The binder, an antibody Fv, covered a surface of ferrous iron transport protein A from Eubacteriales built mostly of strands, where hydrophobic side chains lay beside charged ones, along with neighbouring loops and the C-terminal tail. All structures and binding outcomes described here were computed, not measured.

Target: MKENLHATKKANALCDLKKGQFGCVNGLDSSEGMNRRLQDIGLIEGTTVECVQLSPGGELAAYLVRGAVMALRTEDAAKVYINKM

Starting design: VH: DVQLQESGPSLVKPSQTLSLTCSVTGDSINSNALSWIRKFPGNRLEYMGFVYDSKHKYYNPSLKSRISITRDTSKNQYYLDLNSVTTEDTATYYCANYPLAYWGQGTLVTVSA VL: DIVLTQSPATLSVTPGNSVSLSCRASQSVLLVLHWYQQKSHESPRLLIKYISELQSGIPSRFSGSGSGTDFTLSINSVETEDFGMYFCQQRLTDLTTFGGGTKLEIK

The two are predicted to dock like this:
């Protein structure tokens, strides 16, 4: 299991945001390669994210990050830790 | 329900620091972010910035060298400091929650010699 | 900066008639376009979020539409309490901007 960089903080995950809710990224708990990809698209500590759409089935959500919208599967969004704002 | 109220002086002299307080009732500010907005004479709105905590905040680049937005969780208050004011800073100042869904009543600040 | 241009600057209307207010963005704001009302001596009130979603407690005579860079706030059968200023707002990045406003006044 990969290191959990947020183990000492109260965890909320990006997938917990409902449409119109905001969070501040405070850690990633994916594989090292996936963490780099998420960071490259703007999911870095201190970044504000907004959930702007949920798929009808709940498997995907669209997030606004630094002026761009990205879709993430629930399983990937669950590994992005946030402080809900 | 959450309520926001601005307070501070209504008159500030040029070159001084404008300091305002936003008092929050009905919820703790620990897990919330707050924005400051001002409305100039002539109805132009300008977003000033937000604070969540010391590591997550944003200031409008046009104000960056002069603005500070802070909070005191023990008093459940947020603060706006704007340094070196001129008459062009005369405006009604509002605090609002981060998504701007709930606004305080606003406070008019006049900058005049 | 993303510029929002509202037109007309002033719109005079007899209560009971319907109106449309325009907001044009200098670039696409995706779906993050919101509308506010501000009456004299009051704070702004959120009316419409994400182009067309009515905020809780707002009468159904208000509606929003549009896409790309062109957006419209519509008021069906204007009531006397609707007079005041209307602003559009975008929040694509941390730097939120507002339109210059449309004043809705009694004819």
């Amino acid at each position: 299991m990969k290191e959990n960089l947020h183990a000492t903080k109260k965890a909320n995950a990006l997938c917990d945001l409902k449409k119109g809710q905001f969070g501040c990224v405070n850690g990633l708990d994916s594989s090292e390669g996936m963490n780099r990809r998420l960071q490259d698209i703007g999911l870095i500590e201190g970044t504000t994210v907004e959930c702007v759409q949920l798929s009808p089935g709940g498997e995907l959500a669209a997030y606004l990050v630094r002026g761009a919208v990205m879709a993430l599967r629930t399983e990937d969004a669950a590994k992005v830790y946030i402080n809900k704002m | 329900d959450v309520q926001l109220q601005e307070s501070g002086p209504s008159l500030v002299k040029p070159s001084q620091t404008l300091s305002l307080t936003c008092s929050v009732t009905g919820d703790s500010i620990n897990s919330n972010a707050l924005s400051w907005i001002r409305k100039f004479p002539g109805n132009r709105l300008e977003y000033m910035g937000f604070v969540y905590d010391s590591k997550h905040k944003y200031y409008n680049p046009s104000l960056k060298s002069r603005i500070s937005i802070t909070r005191d969780t023990s008093k459940n208050q947020y603060y706006l400091d704007l340094n070196s004011v001129t008459t062009e800073d005369t405006a009604t100042y509002y605090c609002a929650n981060y998504p701007l869904a709930y606004w305080g009543q606003g406070t008019l600040v006049t900058v005049s010699a | 900066d993303i510029v929002l241009t509202q037109s007309p600057a002033t719109l005079s209307v007899t209560p009971g008639n319907s109106v449309s207010l325009s907001c044009r963005a200098s670039q696409s704001v995706l779906l993050v376009l919101h509308w506010y009302q501000q009456k004299s001596h009051e704070s702004p009130r959120l009316l419409i979020k994400y182009i067309s979603e009515l905020q809780s407690g707002i009468p159904s005579r208000f509606s929003g539409s549009g896409s790309g860079t062109d957006f419209t706030l519509s008021i069906n059968s204007v009531e006397t309490e609707d007079f005041g200023m209307y602003f559009c707002q975008q929040r694509l990045t941390d730097l939120t901007t507002f339109g210059g406003g449309t004043k809705l006044e009694i004819k």

Residues are numbered sequentially along each chain, not by an antibody scheme. At the outset, the heavy-chain loops lay over target F22, C24, G46, T48, N83 and M85. The light-chain loops shared F22 and extended across target K19, G20, E50, V52, G67 and V69. Each round was built on and compared with the working design, the best one so far.

Round 1 combined light-chain Y50W, R91E and L92R. Y50 had touched target K19, G20 and V52 and hydrogen-bonded to E50; R91 had met target F22 and formed a salt bridge with E50; L92 had shared a backbone hydrogen bond with target G67. Predicted binding was greatly reduced, and the starting design stayed. No reliable pose emerged. Placing an acid near target E50 may have been costly, but the three effects could not be separated.

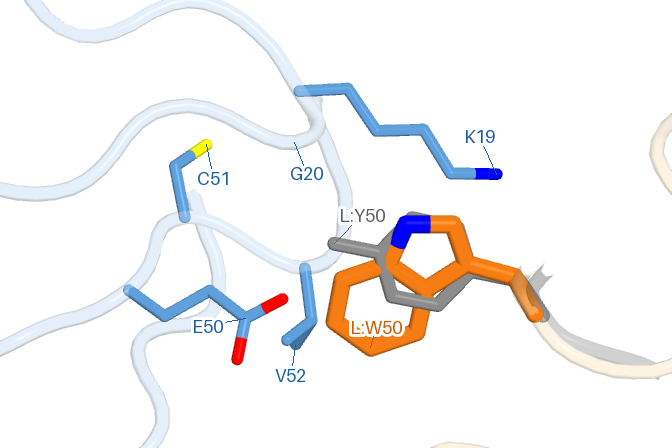
Light-chain Y50W overlaid on the earlier pose near target K19, E50 and V52, with the old side chain gray, the new one orange and target residues blue. Only one of the repeated predictions is pictured each time, with dashes for its possible hydrogen bonds; the text counts only contacts that most of the models share.

Round 2 made heavy-chain S31D, Y52F and Y98K. S31 had grazed target K84 and M85, Y52 had rested on N83 and M85, and Y98 on F22, T48 and M85. The variant came out ahead in the prediction and became the working design. D31 and F52 kept their predecessors' contacts, suggesting that the hydroxyl at position 52 was dispensable. K98 retained only target F22, and heavy-chain H56 lost target T48 and M85. These losses did not explain the gain.

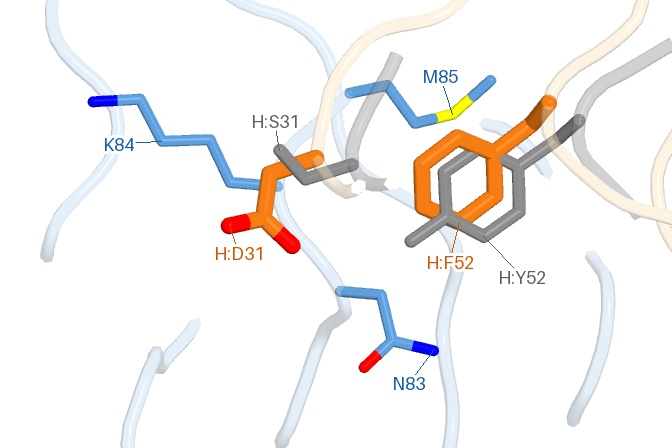
Heavy-chain Y52F and S31D beside target N83, K84 and M85.

In round 3, heavy-chain F50I replaced a ring that had lain against target M85. Predicted affinity decreased sharply, so F50 remained. The variant could not be placed with confidence. Methionine packs well on aromatic faces, and the shorter, branched isoleucine probably could not offer the same support.

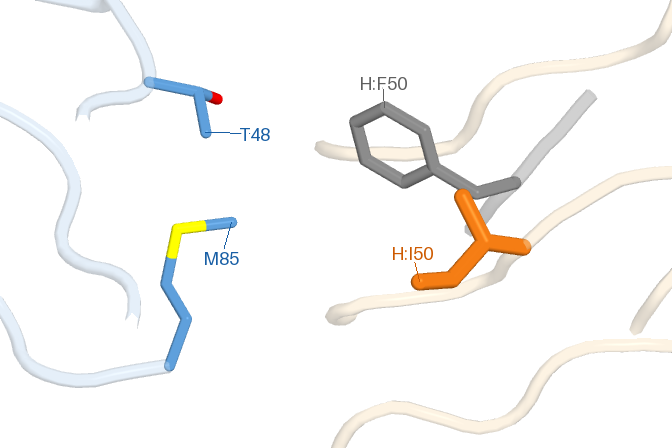
Heavy-chain F50I with target T48 and M85.

Round 4 brought together heavy-chain D31S and D53N and light-chain L31I. D31 had brushed target K84 and M85, D53 had lacked a steady contact, and L31 had leaned on target V52. The set was far inferior by the score and was dropped. It gave no dependable pose, and the earlier contacts did not reveal why such modest changes cost so much.

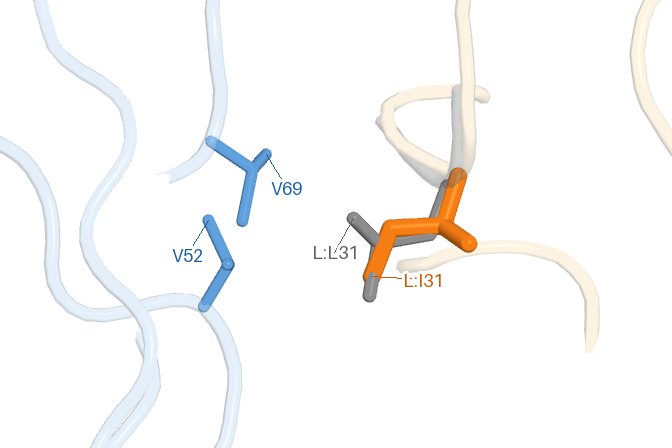
Light-chain L31I overlaid on the earlier pose near target V52 and V69.

Round 5 introduced heavy-chain A33L with light-chain E53H and R91F. A33 had touched target M85, E53 had formed a salt bridge with target K19, and R91 had engaged target F22 and E50. The combination was predicted to be strongly deleterious and was discarded. No trustworthy pose resulted. Removing the charge pairs, crowding the methionine, or both could have been responsible.

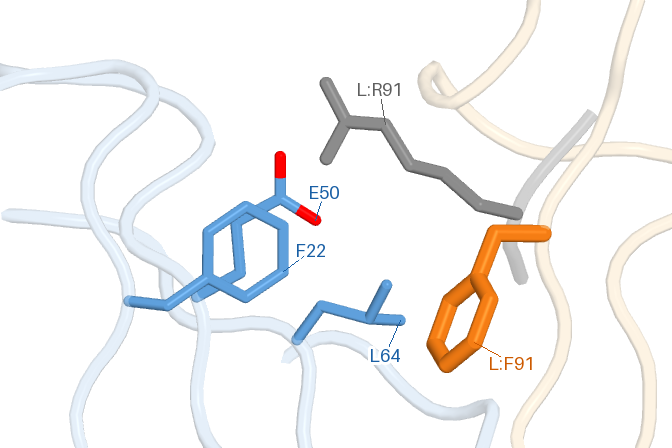
Light-chain R91F overlaid on the earlier pose near target F22, E50 and L64.

Round 6 tested light-chain D94W, where the aspartate had only skimmed target T48. This variant came out far behind in the prediction and was set aside. Its placement was uncertain. A bulky indole may have fitted poorly at this margin of the interface, or disturbed the loop's shape.

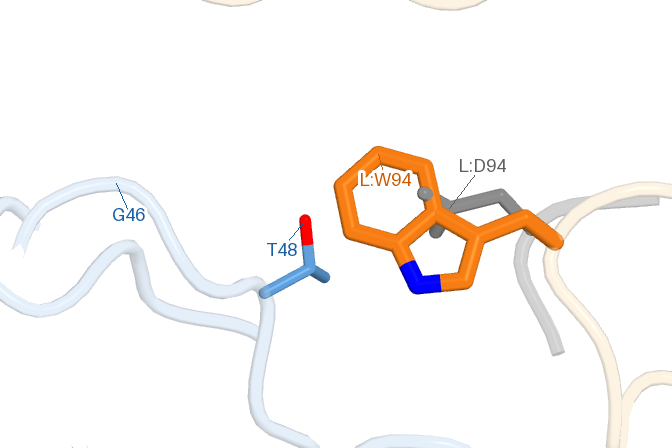
Light-chain D94W overlaid on the earlier pose near target G46 and T48.

In round 7, heavy-chain P99A replaced a proline that had sat against target F22. Predicted binding was improved, and A99 entered the working design. The alanine made only glancing contact with target G20 and F22, so added packing was not the explanation. Releasing proline's backbone constraint may have let the loop settle more comfortably.

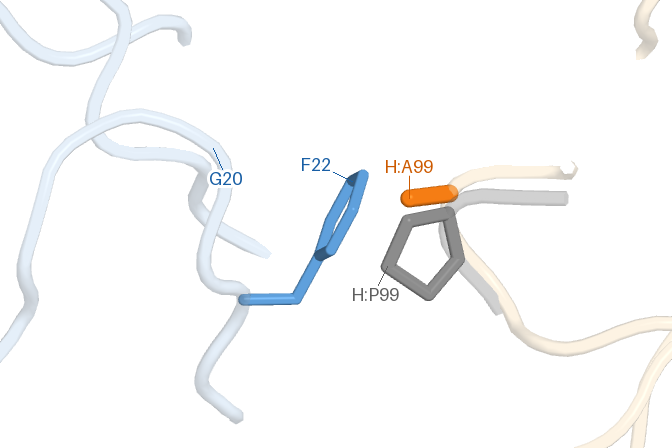
Heavy-chain P99A beside target G20 and F22.

Round 8 combined heavy-chain D31Y and K98V with light-chain D94K. D31 had lightly touched target K84 and M85, K98 had rested on F22, and D94 had grazed T48. Predicted affinity decreased, and none was kept. Y31 brushed only target M85, V98 stayed on F22, and K94 had no steady partner. Heavy-chain F52 gained packing on target C24, and heavy-chain A99 on target F22, leaving no clear cause for the decline.

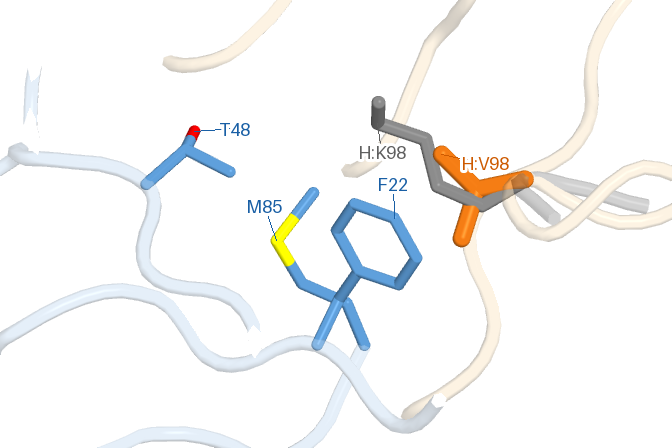
Heavy-chain K98V with target F22, T48 and M85.

Round 9 made light-chain E53F, L92F and D94Y. E53 had paired with target K19, L92 had lain on target G67, and D94 had just reached target T48. Predicted binding was greatly reduced, leaving the working design as it was. No confident arrangement was found. The missing salt bridge and the added aromatic bulk were both plausible causes.

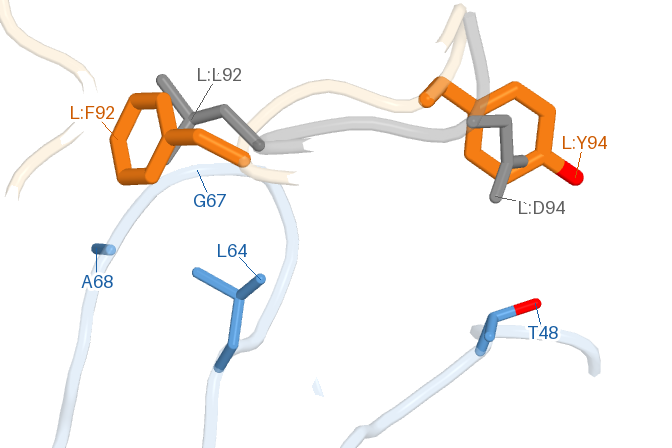
Light-chain L92F and D94Y overlaid on the earlier pose near target T48, L64, G67 and A68.

Round 10 tested heavy-chain A33W, at an alanine that had contacted target M85. The replacement was predicted to be highly deleterious, and A33 stayed. The complex had no reliable pose. Together with the leucine in round 5, this suggested that a small side chain here left the room that the target's methionine needed.

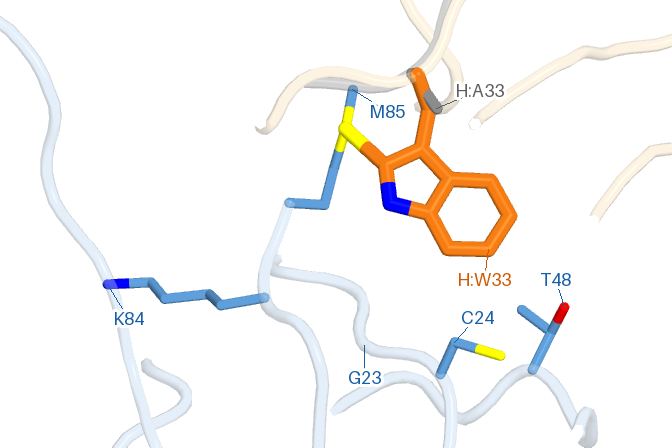
Heavy-chain A33W among target C24, T48, K84 and M85.

In round 11, heavy-chain F52T replaced a ring that had covered target N83 and M85. The variant was inferior by the score and was not adopted. T52 reached only M85. Heavy-chain H56 lost its packing on target G46, while it and light-chain D94 gained hydrogen bonds to target T48, and light-chain L30 picked up target A68. These additions apparently did not make up for the broad surface that phenylalanine or tyrosine had supplied.

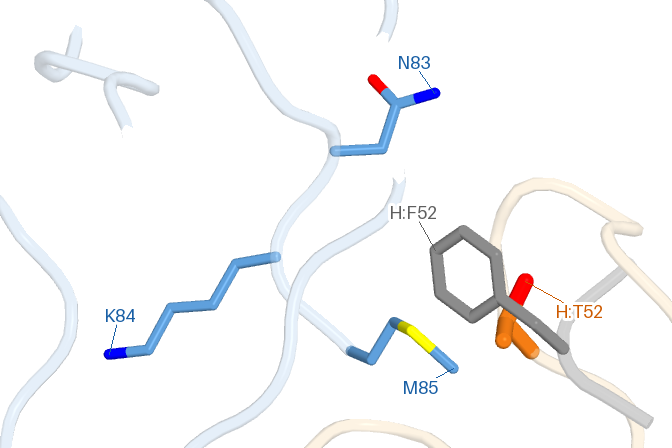
Heavy-chain F52T beside target N83, K84 and M85.

Round 12 joined heavy-chain H56N to light-chain V32L and T96W. H56 had touched target C24 and G46, V32 had skimmed target E50 and L64, and T96 had made no steady contact. Predicted affinity increased, and all three were carried forward. N56 kept target C24, L32 packed against target L64, and W96 reached target F22. Light-chain R91 lost both F22 and its salt bridge to target E50. The new hydrophobic packing may have outweighed those losses, though no single replacement could be credited.

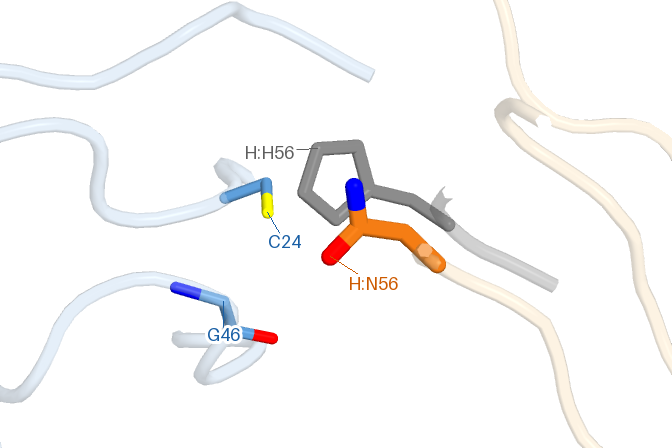
Heavy-chain H56N with target C24 and G46.

Round 13 made light-chain L30F, L31I and D94E. The leucines had rested on target V69 and V52 respectively, while D94 by then had no steady partner. Predicted binding was essentially unchanged, and the working design stood. F30 and I31 met the same valines, E94 remained free, and heavy-chain K98 gained target M85. Preserving hydrophobicity and charge probably made the set tolerable. This also suggested that L31I alone had not caused the loss in round 4, although the background differed.

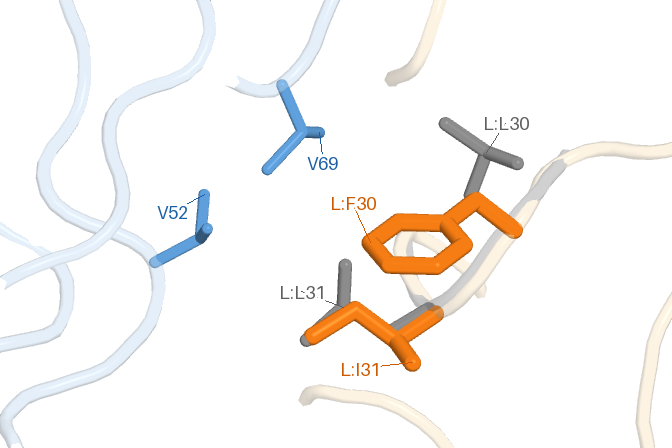
Light-chain L31I and L30F beside target V52 and V69.

In round 14, light-chain Y50G removed the side chain that had spanned target K19, G20, E50 and V52 and hydrogen-bonded to E50. The design came out far behind in the prediction, so Y50 was retained. Glycine made no lasting contact, and the binder took a different pose. The tyrosine therefore seemed to help position the Fv, although added backbone flexibility could also have contributed.

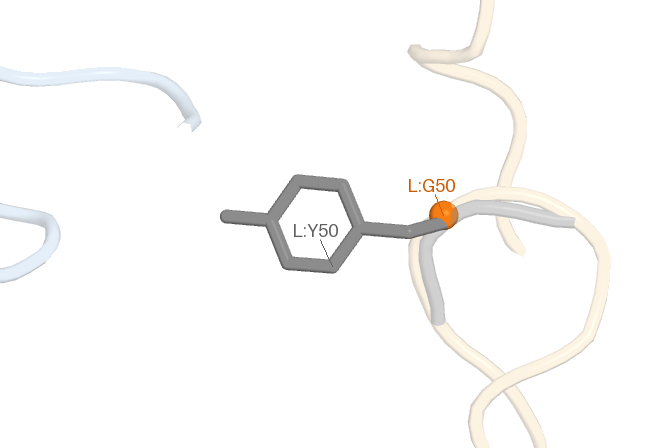
Light-chain Y50G, with the old binder overlaid on the new pose.

Round 15 combined light-chain Y50R, L92A and W96L. Y50 had held the same patch around target E50, L92 had touched target G67, and W96 had covered target F22. Predicted affinity decreased steeply, and the set was dropped. No dependable pose remained. Arginine might have paired with target E50, but it would also have sat near the positive K19, and the other two replacements removed hydrophobic surface. Their individual shares were unresolved.

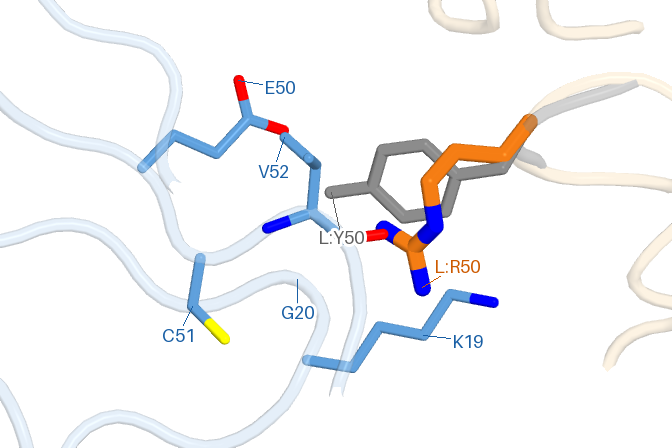
Light-chain Y50R overlaid on the earlier pose near target K19, G20, E50 and V52.

The best design overall was that of round 12, far superior to the start by the score and with a confidently predicted interface. It carried heavy-chain S31D, Y52F, H56N, Y98K and P99A, and light-chain V32L and T96W.

Final design: VH: DVQLQESGPSLVKPSQTLSLTCSVTGDSINDNALSWIRKFPGNRLEYMGFVFDSKNKYYNPSLKSRISITRDTSKNQYYLDLNSVTTEDTATYYCANKALAYWGQGTLVTVSA VL: DIVLTQSPATLSVTPGNSVSLSCRASQSVLLLLHWYQQKSHESPRLLIKYISELQSGIPSRFSGSGSGTDFTLSINSVETEDFGMYFCQQRLTDLWTFGGGTKLEIK

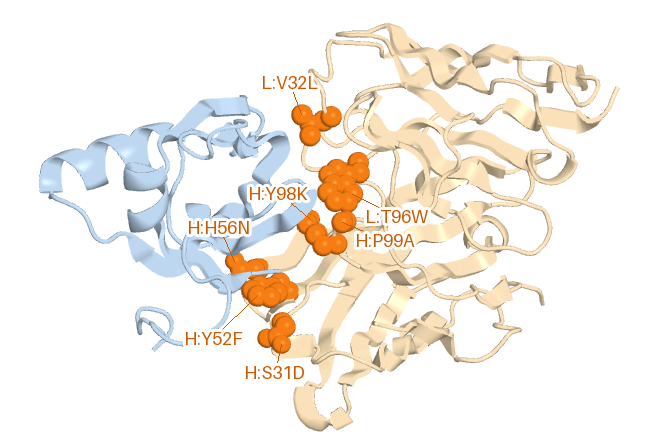
The whole final complex, with the target pale blue, the binder pale orange and side chains that differ from the start as orange spheres.

The predictions favored a binder that held this surface with aromatic side chains in two places. Around target M85, they preferred rings at heavy-chain 50 and 52 and a small alanine at heavy-chain 33. Over target K19, G20, E50 and V52, they preferred light-chain Y50, which provided both packing and a hydrogen bond. Nearby, light-chain E53 complemented target K19, though it was never replaced alone.

Elsewhere, the favored design placed light-chain W96 and heavy-chain K98 on target F22, light-chain L32 on target L64, and heavy-chain N56 on target C24, all supported only as parts of combinations. Alanine was preferred to proline at heavy-chain 99 in its own right. Light-chain 30 and 31 appeared to accept different hydrophobic residues against the target's valines.

The predictions argued against removing the aromatic anchors, enlarging heavy-chain 33, or putting a bulky ring at light-chain 94. Extra contacts alone did not ensure better predicted binding, and a good fit around target M85, F22 and the patch by E50 seemed to matter more.